The target was a ParE-like toxin from a Cupriavidus toxin/antitoxin system.

Target sequence: MKLLWTPQALKQRIAIRSFIAQHDPIAAVRMERRLNEAAARLLHFPELGTASRCTGAREYVAHEHYRLIYEFNEGVIWIIGIAHTSRRSL

Starting antibody Fv, with heavy (HC) and light (LC) chains each numbered sequentially: VH: QVQLQQPGAELVKPGASVKLSCKASGYTFTSYLMNWVKQRPGQGLEWIGNIIPGSGETHYNEKFKNKATLTVDTSSSTAYMQLSSLTSDDSAVYYCANLRSSSAYWGQGTLVTVSA VL: DIVMTQAAPSVPVTPGESVSISCRSSKSLVDLSGNILLYWFLQRPGQSPQLLIYRGSNRGSGVPDRFSGSGSGTAFTLRISRVEAEDVGVYYCLQVLSFPHTFGAGTKLELK

This is the structural model for those sequences.
Amino acid sequence: MKLLWTPQALKQRIAIRSFIAQHDPIAAVRMERRLNEAAARLLHFPELGTASRCTGAREYVAHEHYRLIYEFNEGVIWIIGIAHTSRRSL
Amino acid sequence: QVQLQQPGAELVKPGASVKLSCKASGYTFTSYLMNWVKQRPGQGLEWIGNIIPGSGETHYNEKFKNKATLTVDTSSSTAYMQLSSLTSDDSAVYYCANLRSSSAYWGQGTLVTVSA
Amino acid sequence: DIVMTQAAPSVPVTPGESVSISCRSSKSLVDLSGNILLYWFLQRPGQSPQLLIYRGSNRGSGVPDRFSGSGSGTAFTLRISRVEAEDVGVYYCLQVLSFPHTFGAGTKLELK
């Protein structure tokens, strides 16, 4: 089993870290740690995220403000995006 | 139907090593982790560690880090645990288990007896 | 390490009675998504463990509805209504929130 980040998801990850670091570099490091911990848990429980009935995508809360958007097929987890909780939950 | 097949018993001498097998069927072997669990006679369950198929990445309970070595052969859908430097304390039933977010499957266990 | 405590090593029961088995964790087992990362297993004499409850309160496939799991944070209960003879065995809780994964010591359900 593998966990991979799409180019789009990597771009989002870098942008989020850069945005946070402009205001609080310590918070940016903590957010990266939270994302790594969430990805590690998905490697152990790939179906733990909430599935969409309309797509194959799943969501897993990684941070109080961010969710990982991912797909799980045939032993591969693709992180396809990172969604902001308040922008998505409205 | 998910099945985890383990040999029933192994008789081994003190100081030797043994390699226990767990053959998986009924699911895509590389999609889920394999866990290993120890149970001494009349005792409770202890988690030994797990292995991610495909990458071979492992996590060990520190208690077993120098005792157990977990490997996989993805071509045969088989997980292995090697126990080294066997003593009477290693005499136990050893289970493989597939633990998922909404299900769990156990092998029947292998009884390891360490006897001179 | 997260310590899992099952305070009662055994519980005597008469068939037809209801019983509760307790498990406590030294740390909350709830992830940020609200999942309770706790299992309950039954090990009948001479058998491997079998799943009863996953994620704190969900029955495994084929598990009778007389088994129910409940609890929050650090305190968890397995309830067995109308106990049957085949329910005899040792009940274990397991946390999978963090490494190492840890079992409770087990609670043996015995017929009176």
């Amino acid at each position: 089993m593998k966990l991979l980040w799409t180019p789009q998801a990597l771009k989002q990850r870098i942008a989020i870290r850069s945005f946070i670091a402009q205001h609080d570099p310590i918070a940016a490091v903590r957010m990266e740690r939270r994302l790594n911990e969430a990805a590690a848990r998905l490697l152990h429980f790939p179906e733990l995220g909430t599935a969409s009935r309309c797509t194959g995508a799943r969501e897993y809360v990684a941070h109080e403000h961010y969710r990982l958007i991912y797909e799980f097929n045939e032993g591969v987890i693709w992180i396809i995006g990172i969604a902001h909780t308040s922008r998505r939950s409205l | 139907q998910v099945q985890l097949q383990q040999p029933g018993a192994e008789l081994v001498k003190p100081g030797a090593s043994v390699k226990l097998s767990c053959k998986a069927s009924g699911y895509t072997f590389t999609s889920y982790l394999m866990n290993w669990v120890k149970q001494r006679p009349g005792q409770g369950l202890e988690w030994i560690g797990n292995i991610i198929p495909g990458s071979g990445e492992t996590h060990y309970n520190e208690k077993f880090k120098n005792k157990a070595t977990l490997t996989v052969d993805t071509s045969s859908s088989t997980a292995y645990m090697q126990l080294s430097s066997l003593t009477s304390d290693d005499s136990a039933v050893y289970y493989c288990a597939n633990l998922r977010s909404s299900s769990a499957y156990w092998g029947q266990g292998t009884l390891v007896t360490v006897s001179a | 390490d997260i310590v899992m405590t099952q305070a009662a090593p055994s519980v005597p029961v008469t068939p037809g009675e209801s019983v509760s088995i307790s498990c406590r964790s030294s740390k909350s087992l709830v992830d940020l998504s609200g999942n309770i990362l706790l299992y309950w297993f039954l090990q009948r004499p001479g058998q491997s463990p079998q799943l009863l409850i996953y994620r704190g309160s969900n029955r495994g496939s084929g598990v009778p509805d007389r088994f129910s799991g409940s609890g929050s944070g650090t305190a968890f209960t397995l309830r067995i209504s109308r106990v049957e003879a085949e329910d005899v065995g040792v009940y274990y809780c397991l946390q999978v929130l963090s490494f190492p994964h840890t079992f409770g010591a087990g609670t043996k359900l015995e017929l009176k």

All structures and outcomes here came from computational prediction and assessment of the interface, not from measurement.

Trial 1 combined HC L99D, LC L32Y and LC L37F, and was predicted to be very harmful. HC Leu99 had grazed target Phe45, while LC Leu32 had rested against target Val61 and His63, and LC Leu37 against target Arg41 and Leu48. The variant could not be placed reliably on the toxin, and the effect of the new charge could not be separated from that of the larger rings.

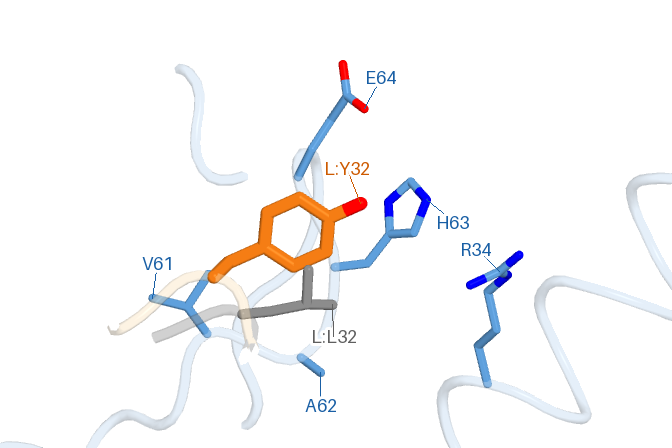
LC L32Y near target Val61 and His63, with the old side chain gray, the new one orange and target residues blue. The close-ups each come from a single predicted structure, whose polar contacts are dashed; a bond that most other predictions lack is treated as absent in the text.

Trial 2 made LC S33D in the starting design, a replacement predicted to be strongly harmful. In CDR-L1, Ser33 had packed against target Tyr60 and Val61 and hydrogen-bonded to the Val61 backbone. No dependable complex emerged with aspartate, which left the cause unclear.

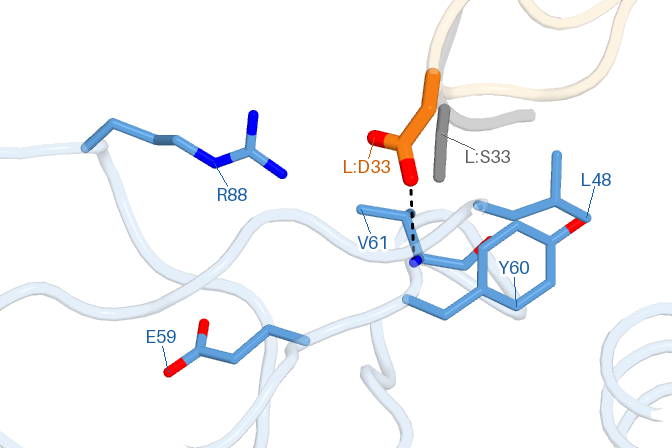
LC S33D beside target Leu48, Tyr60 and Val61.

In trial 3, HC Y32M was predicted to do considerable harm. Tyr32 in CDR-H1 had lain against target Glu47 and Phe72 and formed a hydrogen bond with Glu47. The variant's placement was uncertain, but methionine has neither the flat ring nor the hydroxyl that probably supported those contacts.

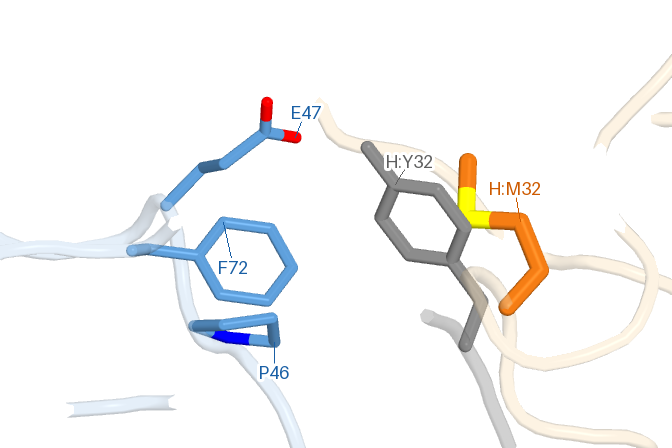
HC Y32M laid onto the earlier pose, with target Pro46, Glu47 and Phe72.

Trial 4 brought together HC Y32K, HC P53V and LC L32I, and the prediction was of severe harm. It removed the tyrosine that engaged target Glu47, changed a proline that brushed target Met1, and reshaped the side chain against target Val61 and His63. With no trustworthy pose, no single replacement could be blamed.

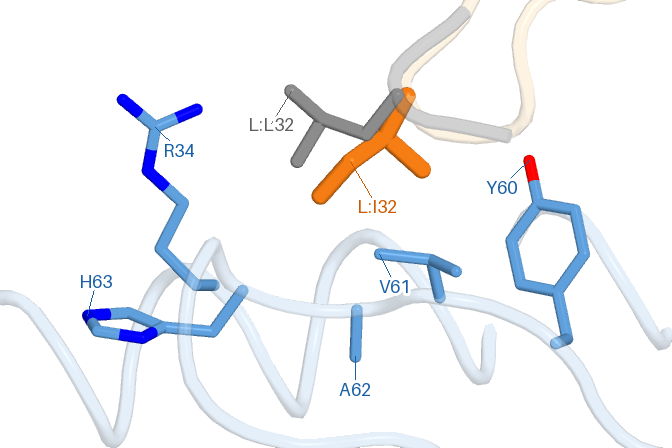
LC L32I overlaid on the earlier pose, near target Val61 and His63.

Trial 5, HC L33P, was predicted to be helpful. Proline packed against target His44 as leucine had, and new contacts appeared nearby: HC Ser31 met target Phe72, and HC Ile52 met target His44. Because proline restricts the backbone, it may have held CDR-H1 in a better-fitting shape. This variant replaced the starting design as the running best.

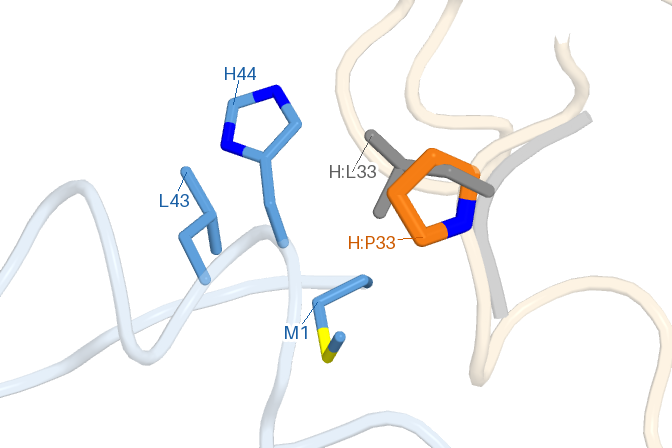
HC L33P with target Met1, Leu43 and His44.

For trial 6, LC S33F, the predicted effect was very harmful. Serine had fitted against target Tyr60 and Val61 while bonding to the Val61 backbone, and the phenylalanine variant found no convincing position. A bulky ring with no hydrogen-bonding group may not suit a site so close to the target's main chain.

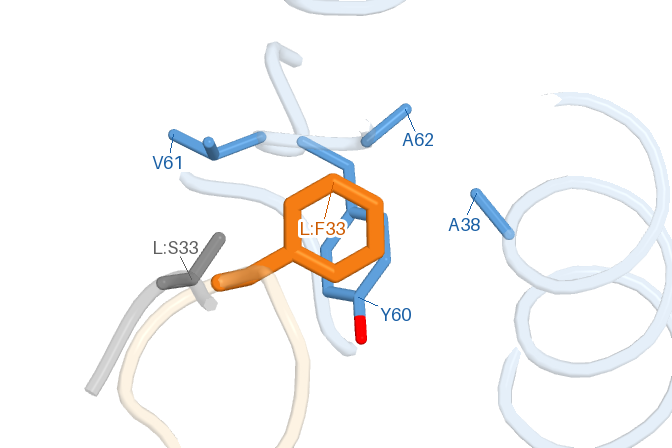
LC S33F laid onto the earlier pose, beside target Tyr60, Val61 and Ala62.

Trial 7 introduced LC N35D, which was predicted to be highly harmful. Asn35 in CDR-L1 had leaned on target Leu48. Aspartate is almost the same size, so a charge beside that nonpolar side chain was a plausible cause, though the modelled complex was too uncertain to show it.

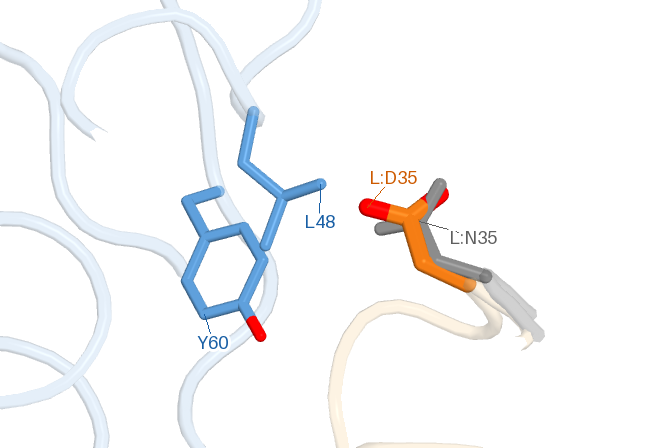
LC N35D overlaid on the earlier pose, with target Leu48 and Tyr60.

In trial 8, LC R55I was predicted to be severely harmful. Arginine and isoleucine alike only skimmed target Leu48 from this CDR-L2 position, so the contacts did not explain the loss.

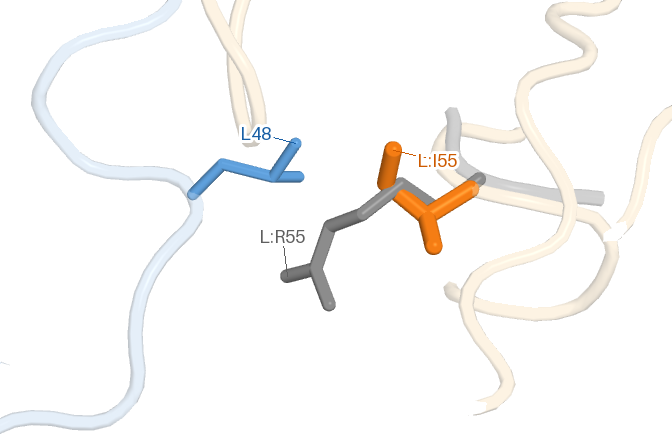
LC R55I next to target Leu48.

Trial 9 tested HC Y32K alone, and it was predicted to be very harmful. In the running best, the tyrosine packed against target Pro46, Glu47 and Phe72 and hydrogen-bonded to Glu47. Lysine, despite its complementary charge, did not pair with that glutamate and merely brushed target Met1. HC Ser31 also lost its contacts with target Phe72 and Gly75, and HC Ser101 came away from target Leu48. New hydrogen bonds, from HC Ser101 to target Glu47 and from LC Asn35 to the target Leu48 backbone, did not compensate. The tyrosine appeared to help seat its neighbours as well as itself.

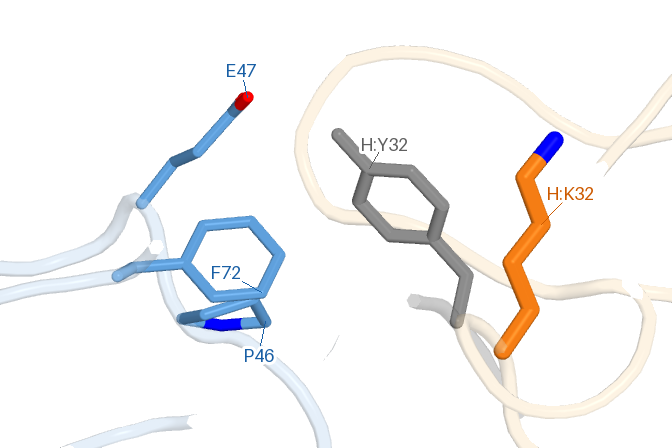
HC Y32K with target Pro46, Glu47 and Phe72.

Trial 10 returned to LC S33D, and this time it was predicted to be helpful. Aspartate kept serine's packing against target Tyr60 and Val61 and the bond to the Val61 backbone, while adjacent LC Leu32 gained contact with target Arg34. Only HC Pro33 distinguished this variant from that of trial 2, suggesting that the replacement's value depended on how the rest of the antibody sat. LC Asp33 joined the running best.

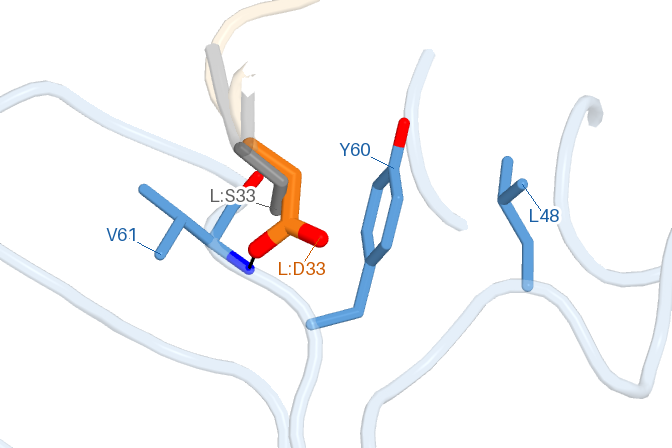
LC S33D among target Leu48, Tyr60 and Val61.

Trial 11 combined LC L32G, LC D33G and LC S98G, with a harmful predicted effect. LC Leu32 had packed against target Arg34 and His63, and LC Asp33 had engaged target Tyr60 and Val61, but the glycines replacing them scarcely reached Val61. LC position 98 had no consistent contact before or after. Lost packing and looser loops were both possible causes.

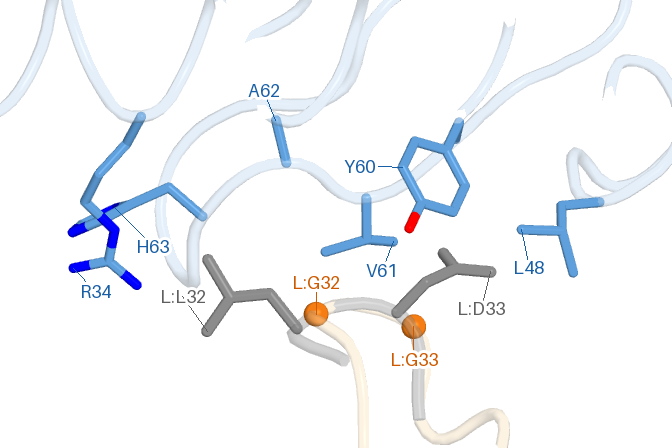
LC D33G and L32G near target Arg34, Tyr60, Val61 and His63.

HC S31D, in trial 12, was predicted to be harmful. Like serine, aspartate touched target Phe72 and hydrogen-bonded to the target Gly75 backbone. However, neighbouring HC Thr30 lost its main-chain hydrogen bond with target Met1, hinting that the larger, charged residue had shifted the loop.

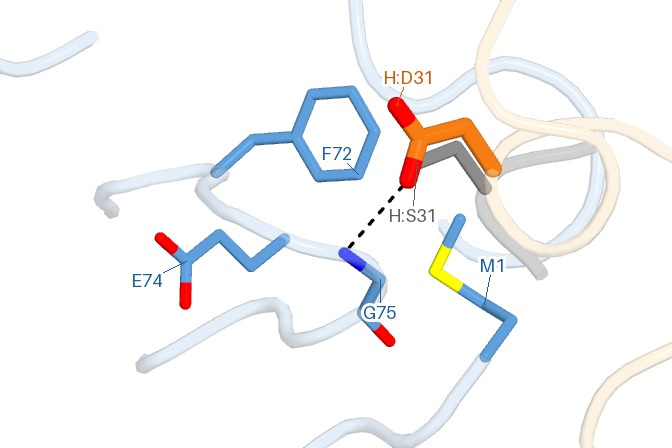
HC S31D with target Met1, Phe72, Glu74 and Gly75.

Trial 13 made HC S31V, HC P33T and LC D33G, a set predicted to be harmful. Valine stayed against target Phe72 but lost the bond to target Gly75. Threonine exchanged proline's packing on target His44 for a hydrogen bond, and glycine gave up aspartate's hold on target Tyr60 and Val61. Contacts of HC Tyr32 with target Pro46 and of LC Leu32 with target Arg34 also disappeared. Any of the replacements could have contributed.

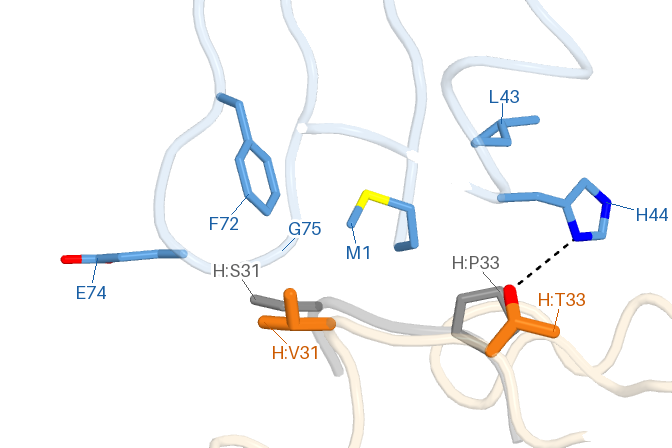
HC S31V and P33T near target His44, Phe72 and Gly75.

In trial 14, the prediction for HC S31Y was harmful. Tyrosine spread over target Phe72, Glu74 and Gly75 but lacked serine's hydrogen bond to the Gly75 backbone. Together with the aspartate and valine variants, this suggested that a small polar side chain suited the site better than a broader one.

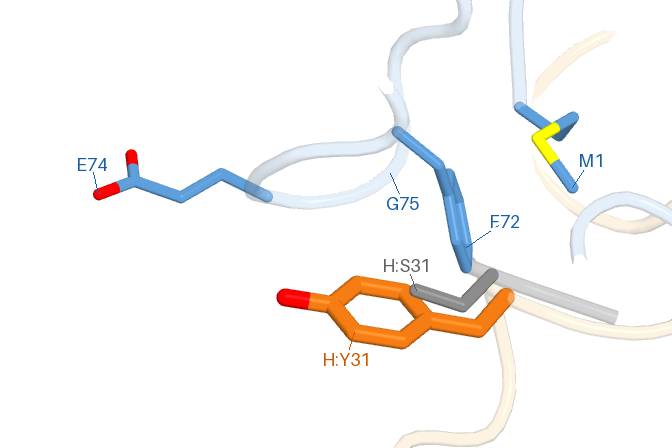
HC S31Y beside target Phe72, Glu74 and Gly75.

Trial 15 joined HC T30M, HC E57D and LC L97F, and was predicted to be helpful. HC Met30 preserved the main-chain bond with target Met1, which needs no particular side chain. HC Glu57 had grazed target Leu43, whereas the shorter aspartate made no lasting contact. In CDR-L3, Phe97 kept leucine's backbone hydrogen bond to target Arg41 and added packing against it, although LC Leu32 lost touch with target Arg34. Aromatic rings often lie favourably against arginine, but that replacement was not tested alone. All three were carried into the running best.

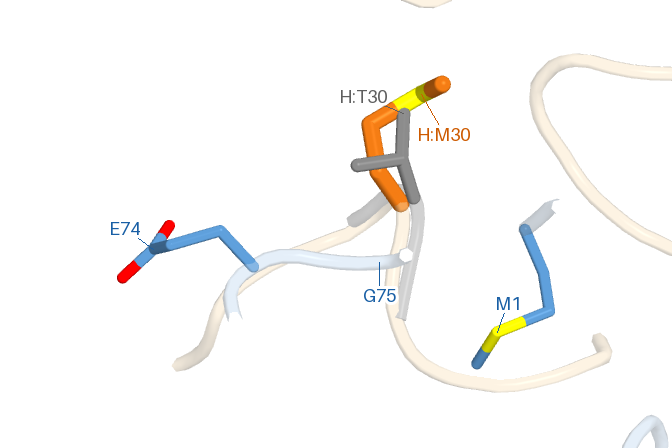
HC T30M with target Met1, Glu74 and Gly75.

Trial 16, HC T28N, was predicted to be harmless but brought no clear gain. Threonine had lightly touched target Glu74, and asparagine just reached target Glu74 and Gly75. This peripheral position seemed to tolerate a polar exchange, and the running best kept threonine.

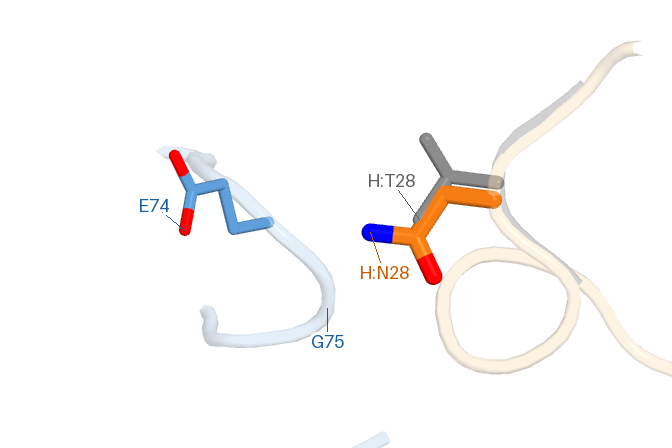
HC T28N near target Glu74 and Gly75.

In trial 17, LC F99Y was predicted to be strongly harmful. Tyrosine retained phenylalanine's packing against target His44 and added a hydrogen bond to it, while HC Ser101 gained contact with target Phe45. These gains did not account for the outcome, though burying a hydroxyl can cost more than its hydrogen bond returns.

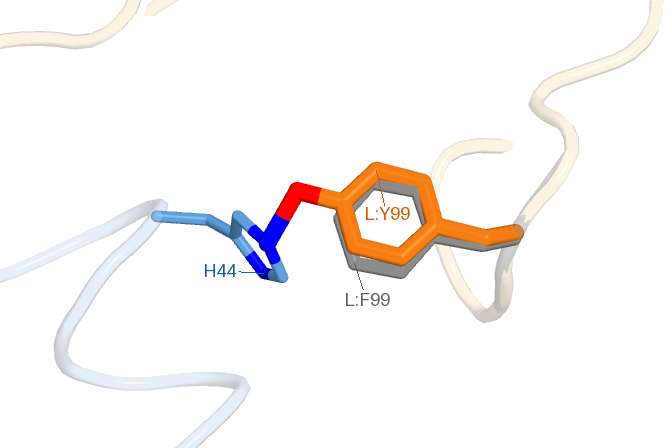
LC F99Y beside target His44.

The overall best was the design from trial 15, carrying HC T30M, L33P and E57D with LC S33D and L97F. It was predicted to be far better than the start, and its interface was modelled with confidence.

Final sequence: VH: QVQLQQPGAELVKPGASVKLSCKASGYTFMSYPMNWVKQRPGQGLEWIGNIIPGSGDTHYNEKFKNKATLTVDTSSSTAYMQLSSLTSDDSAVYYCANLRSSSAYWGQGTLVTVSA VL: DIVMTQAAPSVPVTPGESVSISCRSSKSLVDLDGNILLYWFLQRPGQSPQLLIYRGSNRGSGVPDRFSGSGSGTAFTLRISRVEAEDVGVYYCLQVFSFPHTFGAGTKLELK

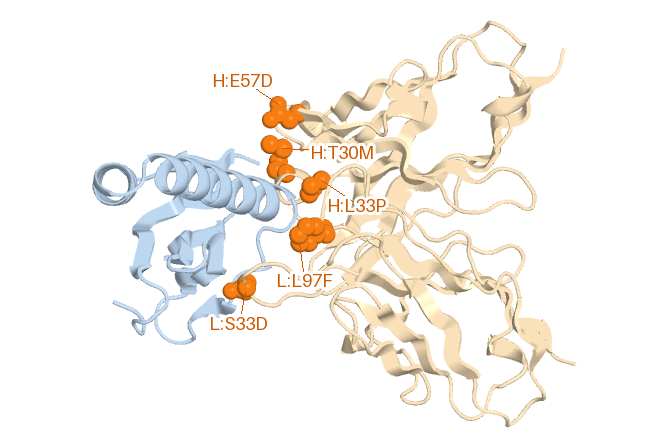
The final complex, with the target pale blue, the binder pale orange and side chains that differ from the start as orange spheres.

On the heavy chain, the predictions favoured small, polar Ser31 at target Phe72 and the Gly75 backbone, the ring and hydroxyl of Tyr32 at target Pro46 and Glu47, and rigid Pro33 at target His44. That histidine was further surrounded by nonpolar HC Ile52 and LC Phe99 and hydrogen-bonded by HC Asn50. The backbones of HC Met30 and Pro53 held target Met1.

On the light chain, they favoured Asp31 at target Tyr60 and a compact hydrogen-bonding residue at position 33 against target Val61, with aspartate preferred once HC Pro33 was present. Nonpolar LC Leu32, Leu37, Val96 and Phe97 covered target His63, Leu48, Phe45 and Arg41, and neutral LC Asn35 and HC Ser101 also met target Leu48.

The predictions argued against enlarging HC Ser31, removing the ring of HC Tyr32, putting a bulky ring at LC 33, an acid at LC 35 or a hydroxyl on LC Phe99, and exchanging LC Arg55 for isoleucine. Glycines in CDR-L1 were disfavoured too, though tested only alongside other changes. Preserving the existing fit generally mattered more to predicted binding than adding contacts.